Mutating a minibinder against a phasin domain protein

The target is a phasin domain-containing protein from Desulfosarcina ovata, possibly a single domain of it. Its site is a largely hydrophobic helical surface with an adjoining loop, and the binder is a helical miniprotein of 82 residues.

Target sequence: MEYSQMTKRVLDFQKMSFDNWYNAVTSLQNQAVSMMDTVLDQSRWLPDDGRKAIQRWIHLCEQEGGRFKTYVDDGFTGIEKYISESKTTAPTKTKTTE

Starting binder: SPAAAAVAIFKILQEIIPLIAKLRRRGGDDDDDTERIKRRAESLLDQPKSIFDDALDDDDDPEITETFKEMIKILEDALRRL

This is the structural model for those sequences.
């Protein structure tokens, strides 16, 4: 049982845990947004500027959540690459002679 | 988590908007129920501000902050006008 294999297994578990958490939060967000659409359709007192501001903020929050997911995914990929490269000695390119 | 904070804010807004509609239908009645609804709406308006300040860093994305402030101002103005 090697520590490097245990490190990769822990990393894989943390990535899977993050993915599960993100999917759960995104599902709750989609439900809340769907309910907001219903509330906005039923709230005729709300001026158009207010409706547009709420809808724009929803869009911006969804965009930010996607950027956060990408940032974390890139972080896991970087750690995996670092671990893989730490096991490999970089060869020295040499030969330039006739 | 910024995503969880956004969901919490959305859910609070979904409570505030119908309460303001209810106050508008009551037309400024001066009874205990109307005052309770008004106090509820005023209290709820403070919660999104606190959640936003605690969980969402606005220095990297000023558009989120500006749009949030516009959203809250519109709801506050509606409540003040009854």
């Amino acid at each position: 049982m090697e520590y490097s294999q245990m490190t990769k297994r822990v990393l894989d578990f943390q990535k899977m845990s993050f993915d599960n958490w993100y999917n759960a939060v995104t599902s709750l967000q989609n439900q809340a947004v769907s309910m907001m659409d219903t509330v906005l359709d039923q709230s005729r007192w709300l001026p158009d500027d207010g409706r547009k501001a709420i809808q724009r903020w929803i869009h911006l929050c969804e965009q930010e959540g996607g950027r956060f997911k990408t940032y974390v995914d890139d972080g896991f990929t970087g750690i995996e690459k670092y671990i893989s490269e730490s096991k490999t000695t970089a060869p020295t390119k040499t030969k330039t002679t006739e | 988590s910024p995503a969880a904070a956004a969901v919490a804010i959305f859910k609070i807004l979904q409570e505030i908007i119908p309460l303001i509609a209810k106050l508008r239908r009551r037309g400024g009645d001066d009874d205990d129920d109307t005052e309770r609804i008004k106090r509820r709406a005023e209290s709820l308006l403070d919660q999104p501000k606190s959640i936003f300040d605690d969980a969402l860093d606005d220095d990297d994305d000023p558009e989120i902050t500006e749009t949030f402030k516009e959203m809250i101002k519109i709801l506050e103005d509606a409540l003040r006008r009854l």

At the start, the binder's first helix runs along the target's Q29, A32, M35, M36 and V39, and its third helix lies against the target's A53, I54 and R56. Both helices reach the target's W57 and its loop residue W45. Every structure and outcome here comes from computational prediction, with no assay behind it. Each candidate mutates the running best, initially the starting binder, and is compared with it.

The first candidate, Q14I, leaves predicted binding about the same. The binder's Q14 hydrogen bonds to the backbone of the target's A32 and rests against M35, M36 and V39. Isoleucine gives up the bond and V39 but touches A32, M35 and M36, so nonpolar contact may make up for the loss. The mutation is not kept.

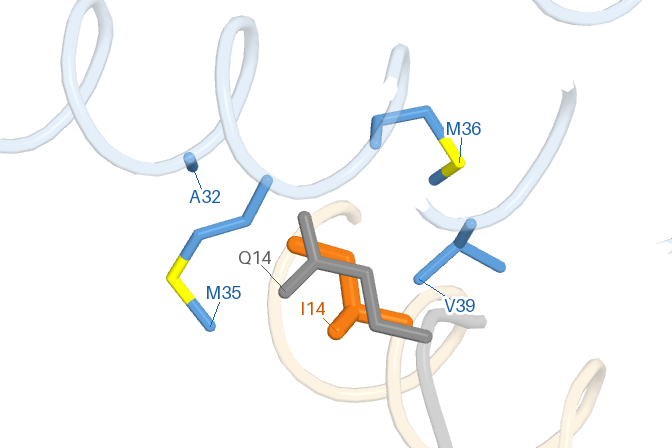
Q14I beside the target's A32, M35, M36 and V39, with the old side chain gray, the new one orange and target residues blue. In every panel, a dashed line is a polar contact in that particular model; a bond that most other predictions lack is treated as absent in the text.

L13I underperforms in silico and is dropped. Leucine and isoleucine both meet the target's M36 from the first helix, so the contacts do not explain the decline.

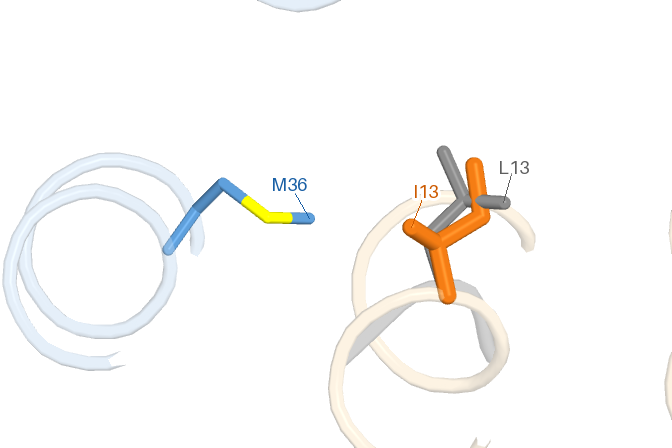
L13I with the target's M36.

I17V is predicted to diminish binding sharply. The binder's I17 sits against the target's V39 and W45, and with valine the complex can no longer be modelled reliably. Valine is just one carbon shorter, which suggests that this hydrophobic spot needs the longer reach. The running best keeps I17.

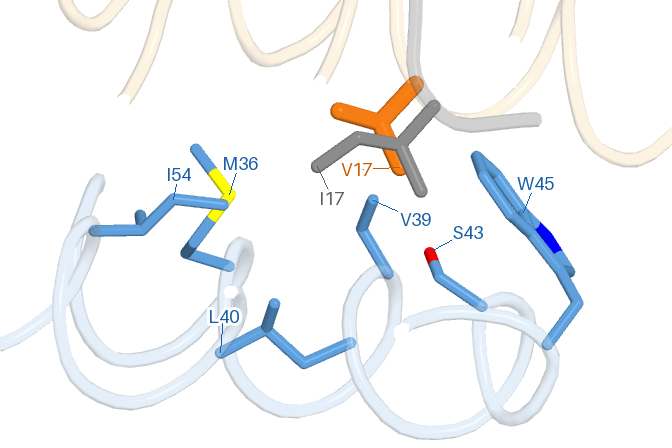
I17V among the target's M36, V39, L40, S43, W45 and I54.

Together, I17Y and L75Y are computed to be strongly unfavorable. The binder's I17 meets the target's V39 and W45, while L75, in the third helix, only grazes the target's W45 and L46. The candidate has no dependable binding pose and is discarded. Two bulky rings may crowd the target's loop, though neither can be blamed individually.

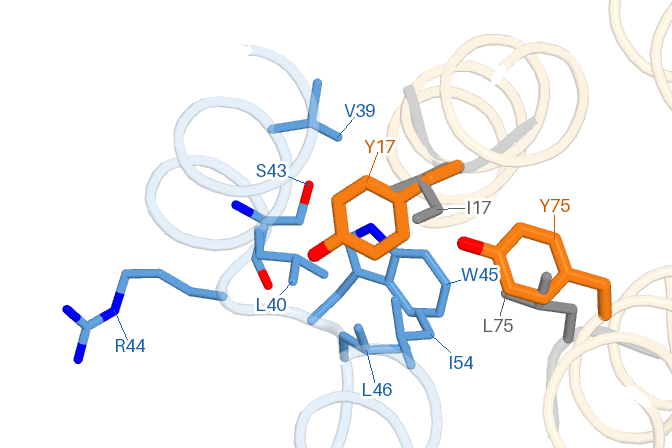
I17Y and L75Y laid onto the earlier design's pose, with the target's V39, L40, S43, R44, W45, L46 and I54.

Q14I with P18K outperforms the running best in silico, and both mutations are carried forward. The binder's I14 lies against the target's M35 and M36, without glutamine's hydrogen bond, and K18 only brushes the target's V39, which proline contacted more fully. Since Q14I alone is neutral, the gain comes from P18K or from the pairing. The contacts offer no clear reason, but proline lacks the backbone NH that a helix uses for hydrogen bonding, so replacing it may steady the first helix.

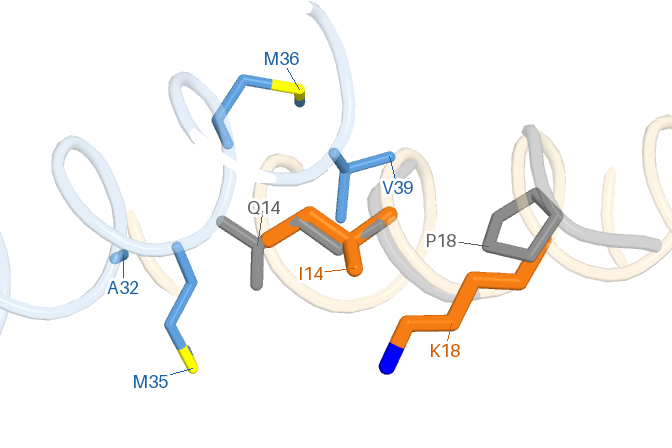
Q14I and P18K with the target's A32, M35, M36 and V39.

S1V makes little difference in silico. Serine at the binder's N-terminus touches the target's W21, whereas valine finds no lasting partner. Elsewhere, binder F10 loses the target's C61, binder L56 loses the target's W57, and binder D60 replaces D61 near the like-charged target E64. These shifts appear to matter little overall, and S1 stays.

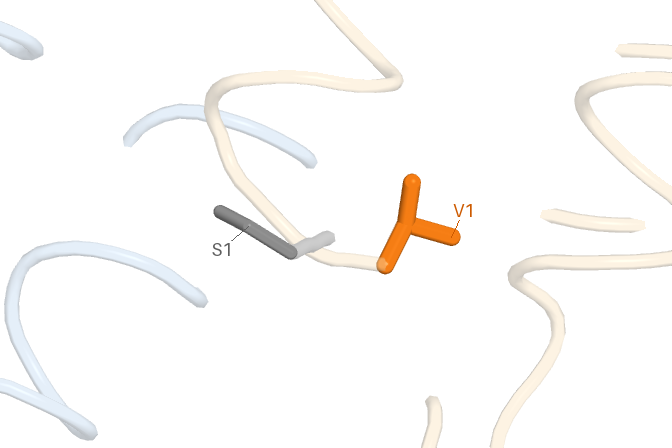
S1V with the old binder laid onto the new pose, where no target residue is close enough to be drawn.

The combination of L13G and E63K is predicted to diminish binding greatly. Beforehand, binder L13 contacts the target's M36, and binder E63 forms a salt bridge with the target's R56 while touching L60. Afterward, the binder cannot be placed with any certainty. Glycine removes a hydrophobic side chain and tends to loosen helices, and lysine would put a positive charge beside an arginine. Either could be responsible, and neither is kept.

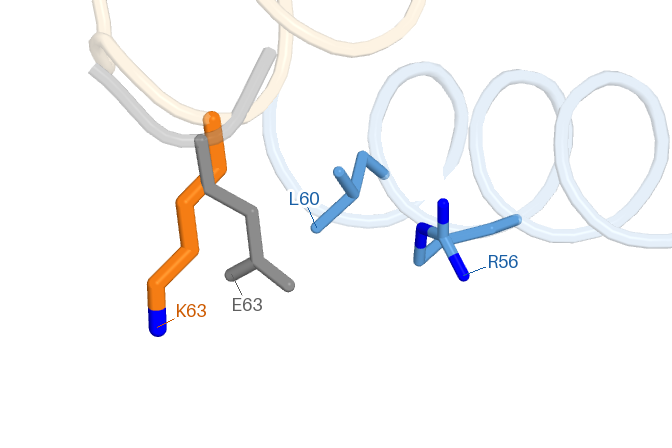
E63K with the target's R56 and L60.

M71Y underperforms badly in silico and is set aside. From the third helix, the binder's methionine fits against the target's A53, I54 and W57, but the tyrosine candidate yields no trustworthy complex. A rigid ring with a polar tip is probably too much for this nonpolar space.

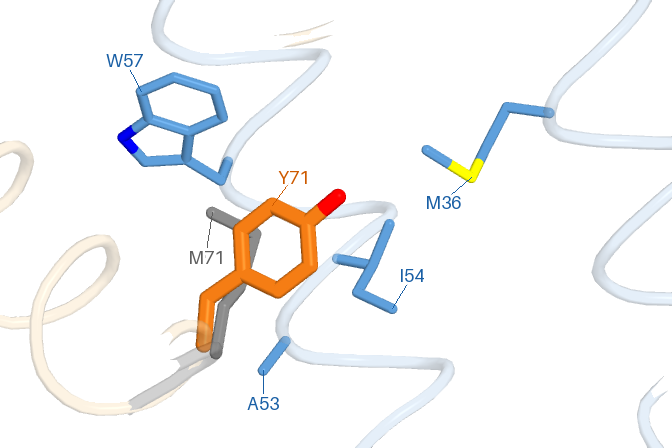
M71Y with the target's M36, A53, I54 and W57.

E63D with I64V is computed to be unfavorable. The binder's D63 keeps the salt bridge to the target's R56 but no longer reaches L60. Binder V64 still touches the target's W57 and L60, while losing isoleucine's contact with C61 and its backbone hydrogen bond to W57. Binder L13 also slips from the target's M36. Shortening both side chains plausibly loosens the fit, though their effects cannot be separated. The running best is unchanged.

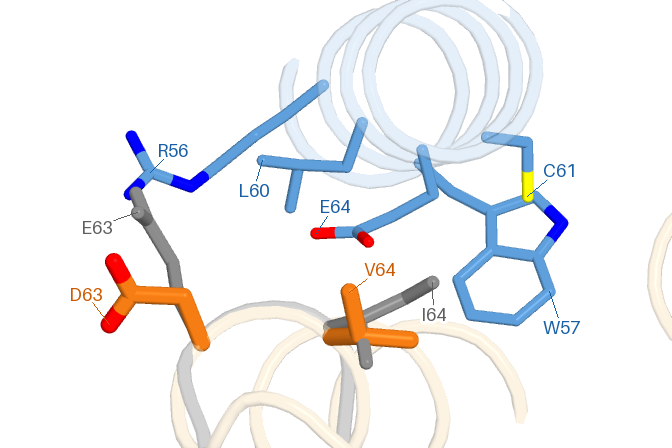
I64V and E63D with the target's R56, W57, L60, C61 and E64.

A3W is predicted to boost binding and becomes the running best. Alanine, near the start of the binder's first helix, hardly reaches the target's V25. Tryptophan spreads across the target's W21, Y22, V25, T26, Q29, C61, E64 and G65, with hydrogen bonds to Q29 and the backbone of C61. Its broad ring seems to fill a space that was largely empty, helped by the target's lack of a side chain at G65.

The binder's other contacts adjust around it. Binder A6 and F10 leave the target's C61, with A6 now touching and hydrogen bonding to the target's W57. Binder F10 picks up the target's M36 as binder L13 draws away from it.

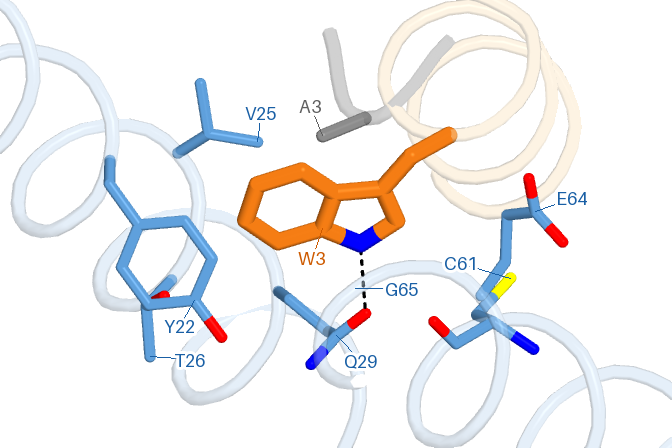
A3W with the target's Y22, V25, T26, Q29, C61, E64 and G65.

A4L and V7L together are computed to be favorable, and both join the running best. Binder A4 has no consistent partner, whereas L4 reaches the target's W21. Binder L7 meets the target's Q29, as valine did. Binder W3 trades the target's T26 for F68, and binder E63 loses the target's L60. Added hydrophobic cover beside W3 may help, as may leucine's greater preference for helices compared with valine, but neither mutation is tested alone.

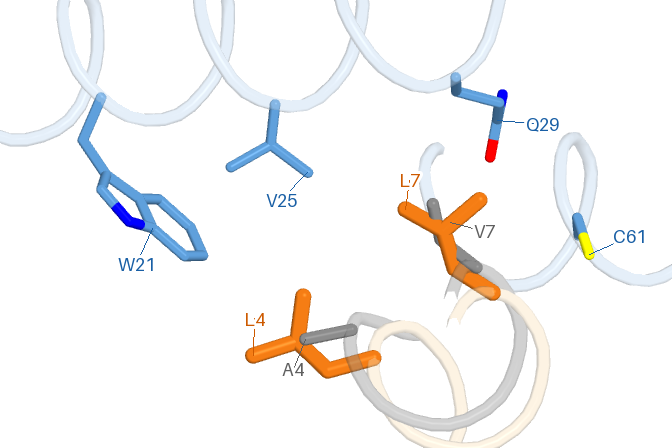
V7L and A4L with the target's W21, V25, Q29 and C61.

With L13I and A21D, predicted binding holds about level. Either residue at binder position 13 only skims the target's M36. The binder's A21 is at the edge of contact with the target's S43 and W45, and aspartate hydrogen bonds to both while settling against S43. The new bonds bring no evident gain, perhaps because water serves these groups about as well. Neither mutation is adopted.

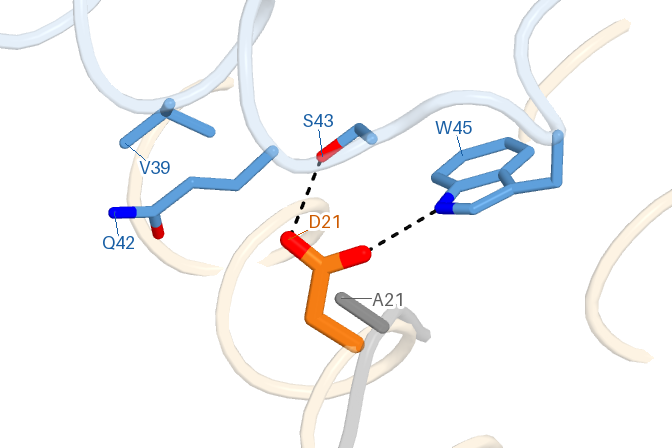
A21D with the target's V39, Q42, S43 and W45.

M71I is computed to be about neutral, so methionine stays. Isoleucine meets the same target residues, A53, I54 and W57. Taken with the tyrosine result, this suggests that the position accepts a medium-sized aliphatic side chain and needs no sulfur.

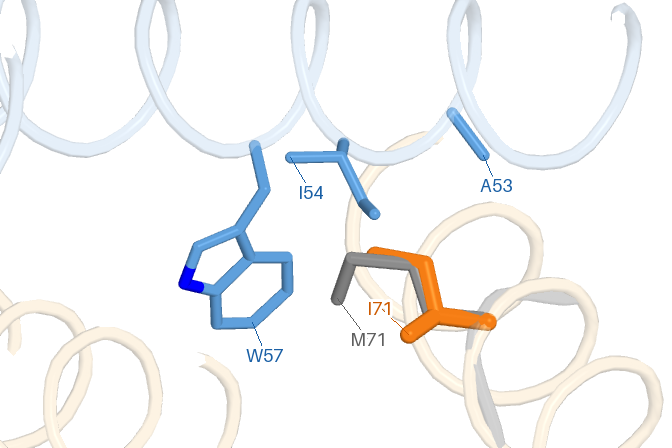
M71I with the target's A53, I54 and W57.

L13I by itself performs about as well as the running best in silico and is not retained. Isoleucine makes fuller contact with the target's M36 than leucine now does, to no apparent benefit. The same mutation was unfavorable in the starting binder, so its effect seems to depend on the surrounding interface.

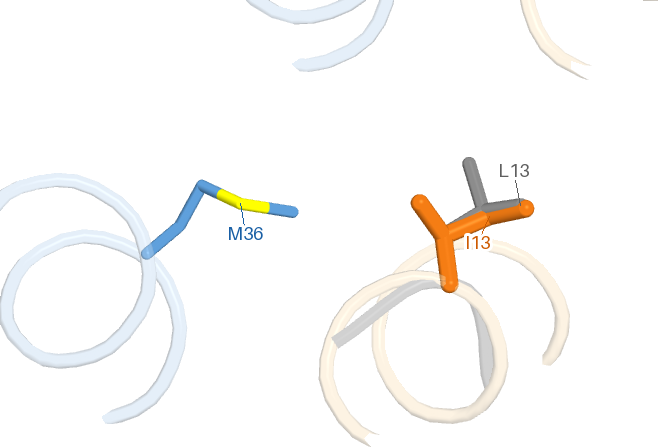
L13I next to the target's M36.

For W3Q, the computed effect is strongly unfavorable. The binder's glutamine still touches the target's W21, V25, G65 and F68 and makes a backbone hydrogen bond to Q29, but it loses Y22, E64 and the bond to the backbone of C61. Binder A6 moves from the target's W57 back to C61, and binder F10 loses the target's V33. New contacts from binder S1 and L4 do not compensate. A slender polar side chain apparently cannot stand in for the broad ring, and W3 stays.

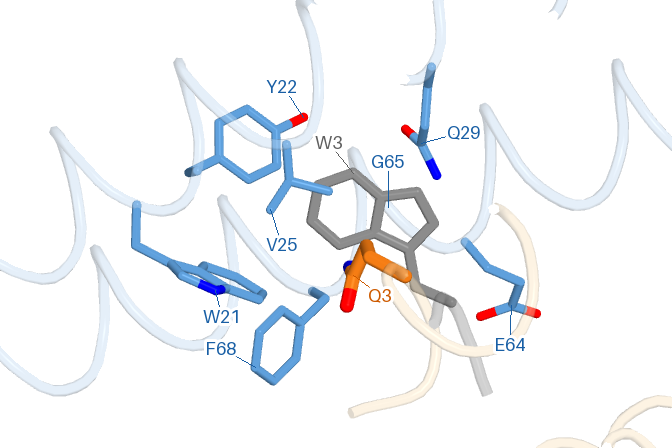
W3Q with the target's W21, Y22, V25, Q29, E64, G65 and F68.

I17L leaves predicted binding essentially unchanged and is not taken up. Leucine, like isoleucine, rests against the target's M36, V39 and W45, although binder I74 loses the target's P47. Given the earlier valine result, size appears to matter more here than where the side chain branches.

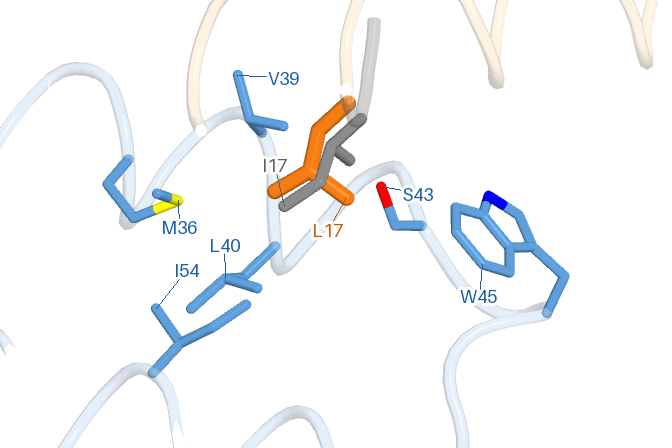
I17L among the target's M36, V39, L40, S43, W45 and I54.

I9W with F10N falls far below the running best in silico. Binder W9 touches the target's W57, as isoleucine did. Binder F10 nestles among the target's A32, V33, M36, W57 and I58, and asparagine replaces all of that with a hydrogen bond to W57. Binder L13 gains the target's M36 and I54, but binder W3 and A6 lose their hydrogen bonds to the target's C61 and W57, respectively. Emptying the hydrophobic pocket is a likely cause, though I9W may contribute. Both are dropped.

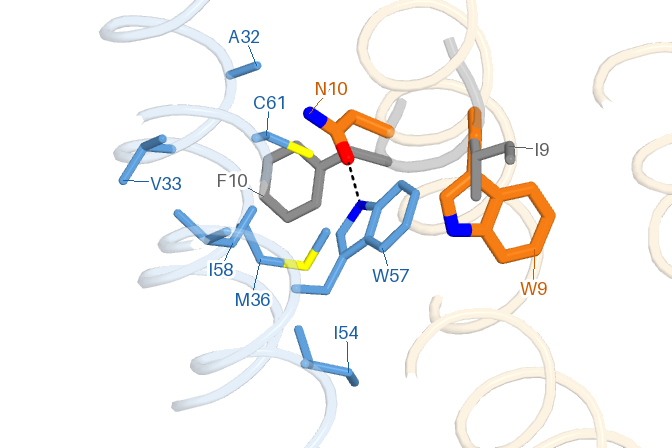
F10N and I9W with the target's A32, V33, M36, I54, W57, I58 and C61.

L4K with F10D is predicted to diminish binding severely, and neither is kept. Binder K4 preserves leucine's contact with the target's W21, while D10 retains only a hydrogen bond to the target's W57 in place of the ring's hydrophobic contacts. Binder A6 and L56 also lose the target's W57, although binder F52 gains it. Burying a charge among nonpolar residues is generally costly, and the resemblance to the asparagine candidate points toward position 10, without excluding an effect of L4K.

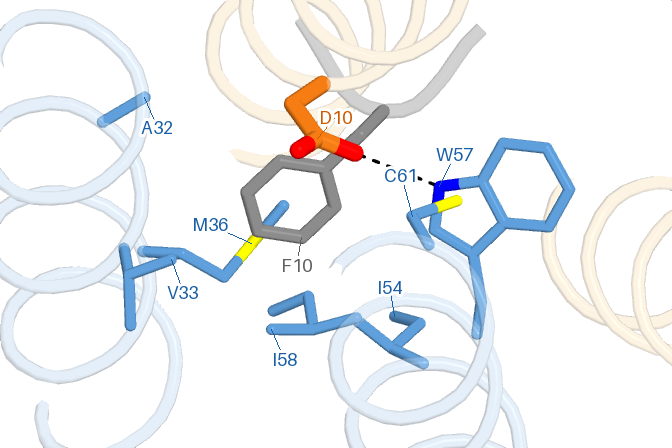
F10D with the target's A32, V33, M36, I54, W57, I58 and C61.

The overall best design carries A3W, A4L, V7L, Q14I and P18K. It far outperforms the starting binder in silico, and its interface is predicted with confidence.

Final binder: SPWLAALAIFKILIEIIKLIAKLRRRGGDDDDDTERIKRRAESLLDQPKSIFDDALDDDDDPEITETFKEMIKILEDALRRL

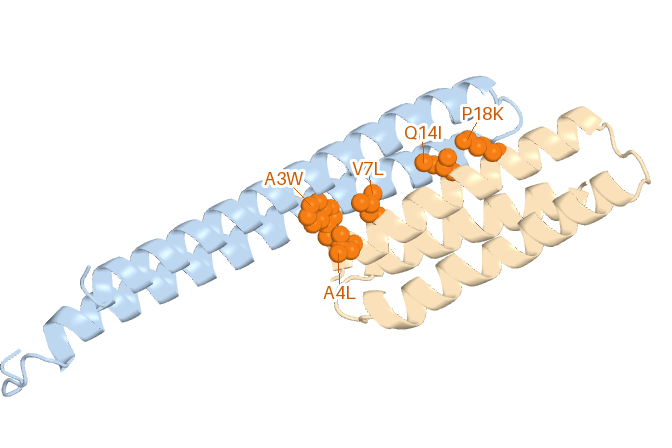
The whole final complex, with the target pale blue, the binder pale orange and side chains that differ from the start as orange spheres.

For this target, the predictions favor a well-filled hydrophobic interface along the binder's first helix. Binder position 3 does best with tryptophan, lying among the target's W21, Y22, V25, G65 and F68 and hydrogen bonding to Q29 and C61. Position 10 appears to need a large nonpolar side chain such as phenylalanine between the target's V33, M36, W57 and I58, and position 17 takes isoleucine or leucine against the target's V39 and W45. Leucines at 4 and 7 are favored as a pair, as are isoleucine at 14 and lysine at 18. In the third helix, binder position 71 takes methionine or isoleucine beside the target's A53, I54 and W57, and binder E63 and I64 fare better than their shorter counterparts.

The predictions disfavor glutamine at binder position 3, valine at 17 and tyrosine at 71. On evidence from paired mutations only, they also argue against small polar or charged residues at 10, glycine at 13 with lysine at 63, and tyrosines at 17 and 75. Extra hydrogen bonds to the target's loop show no computed benefit, so the hydrophobic contacts deserve priority.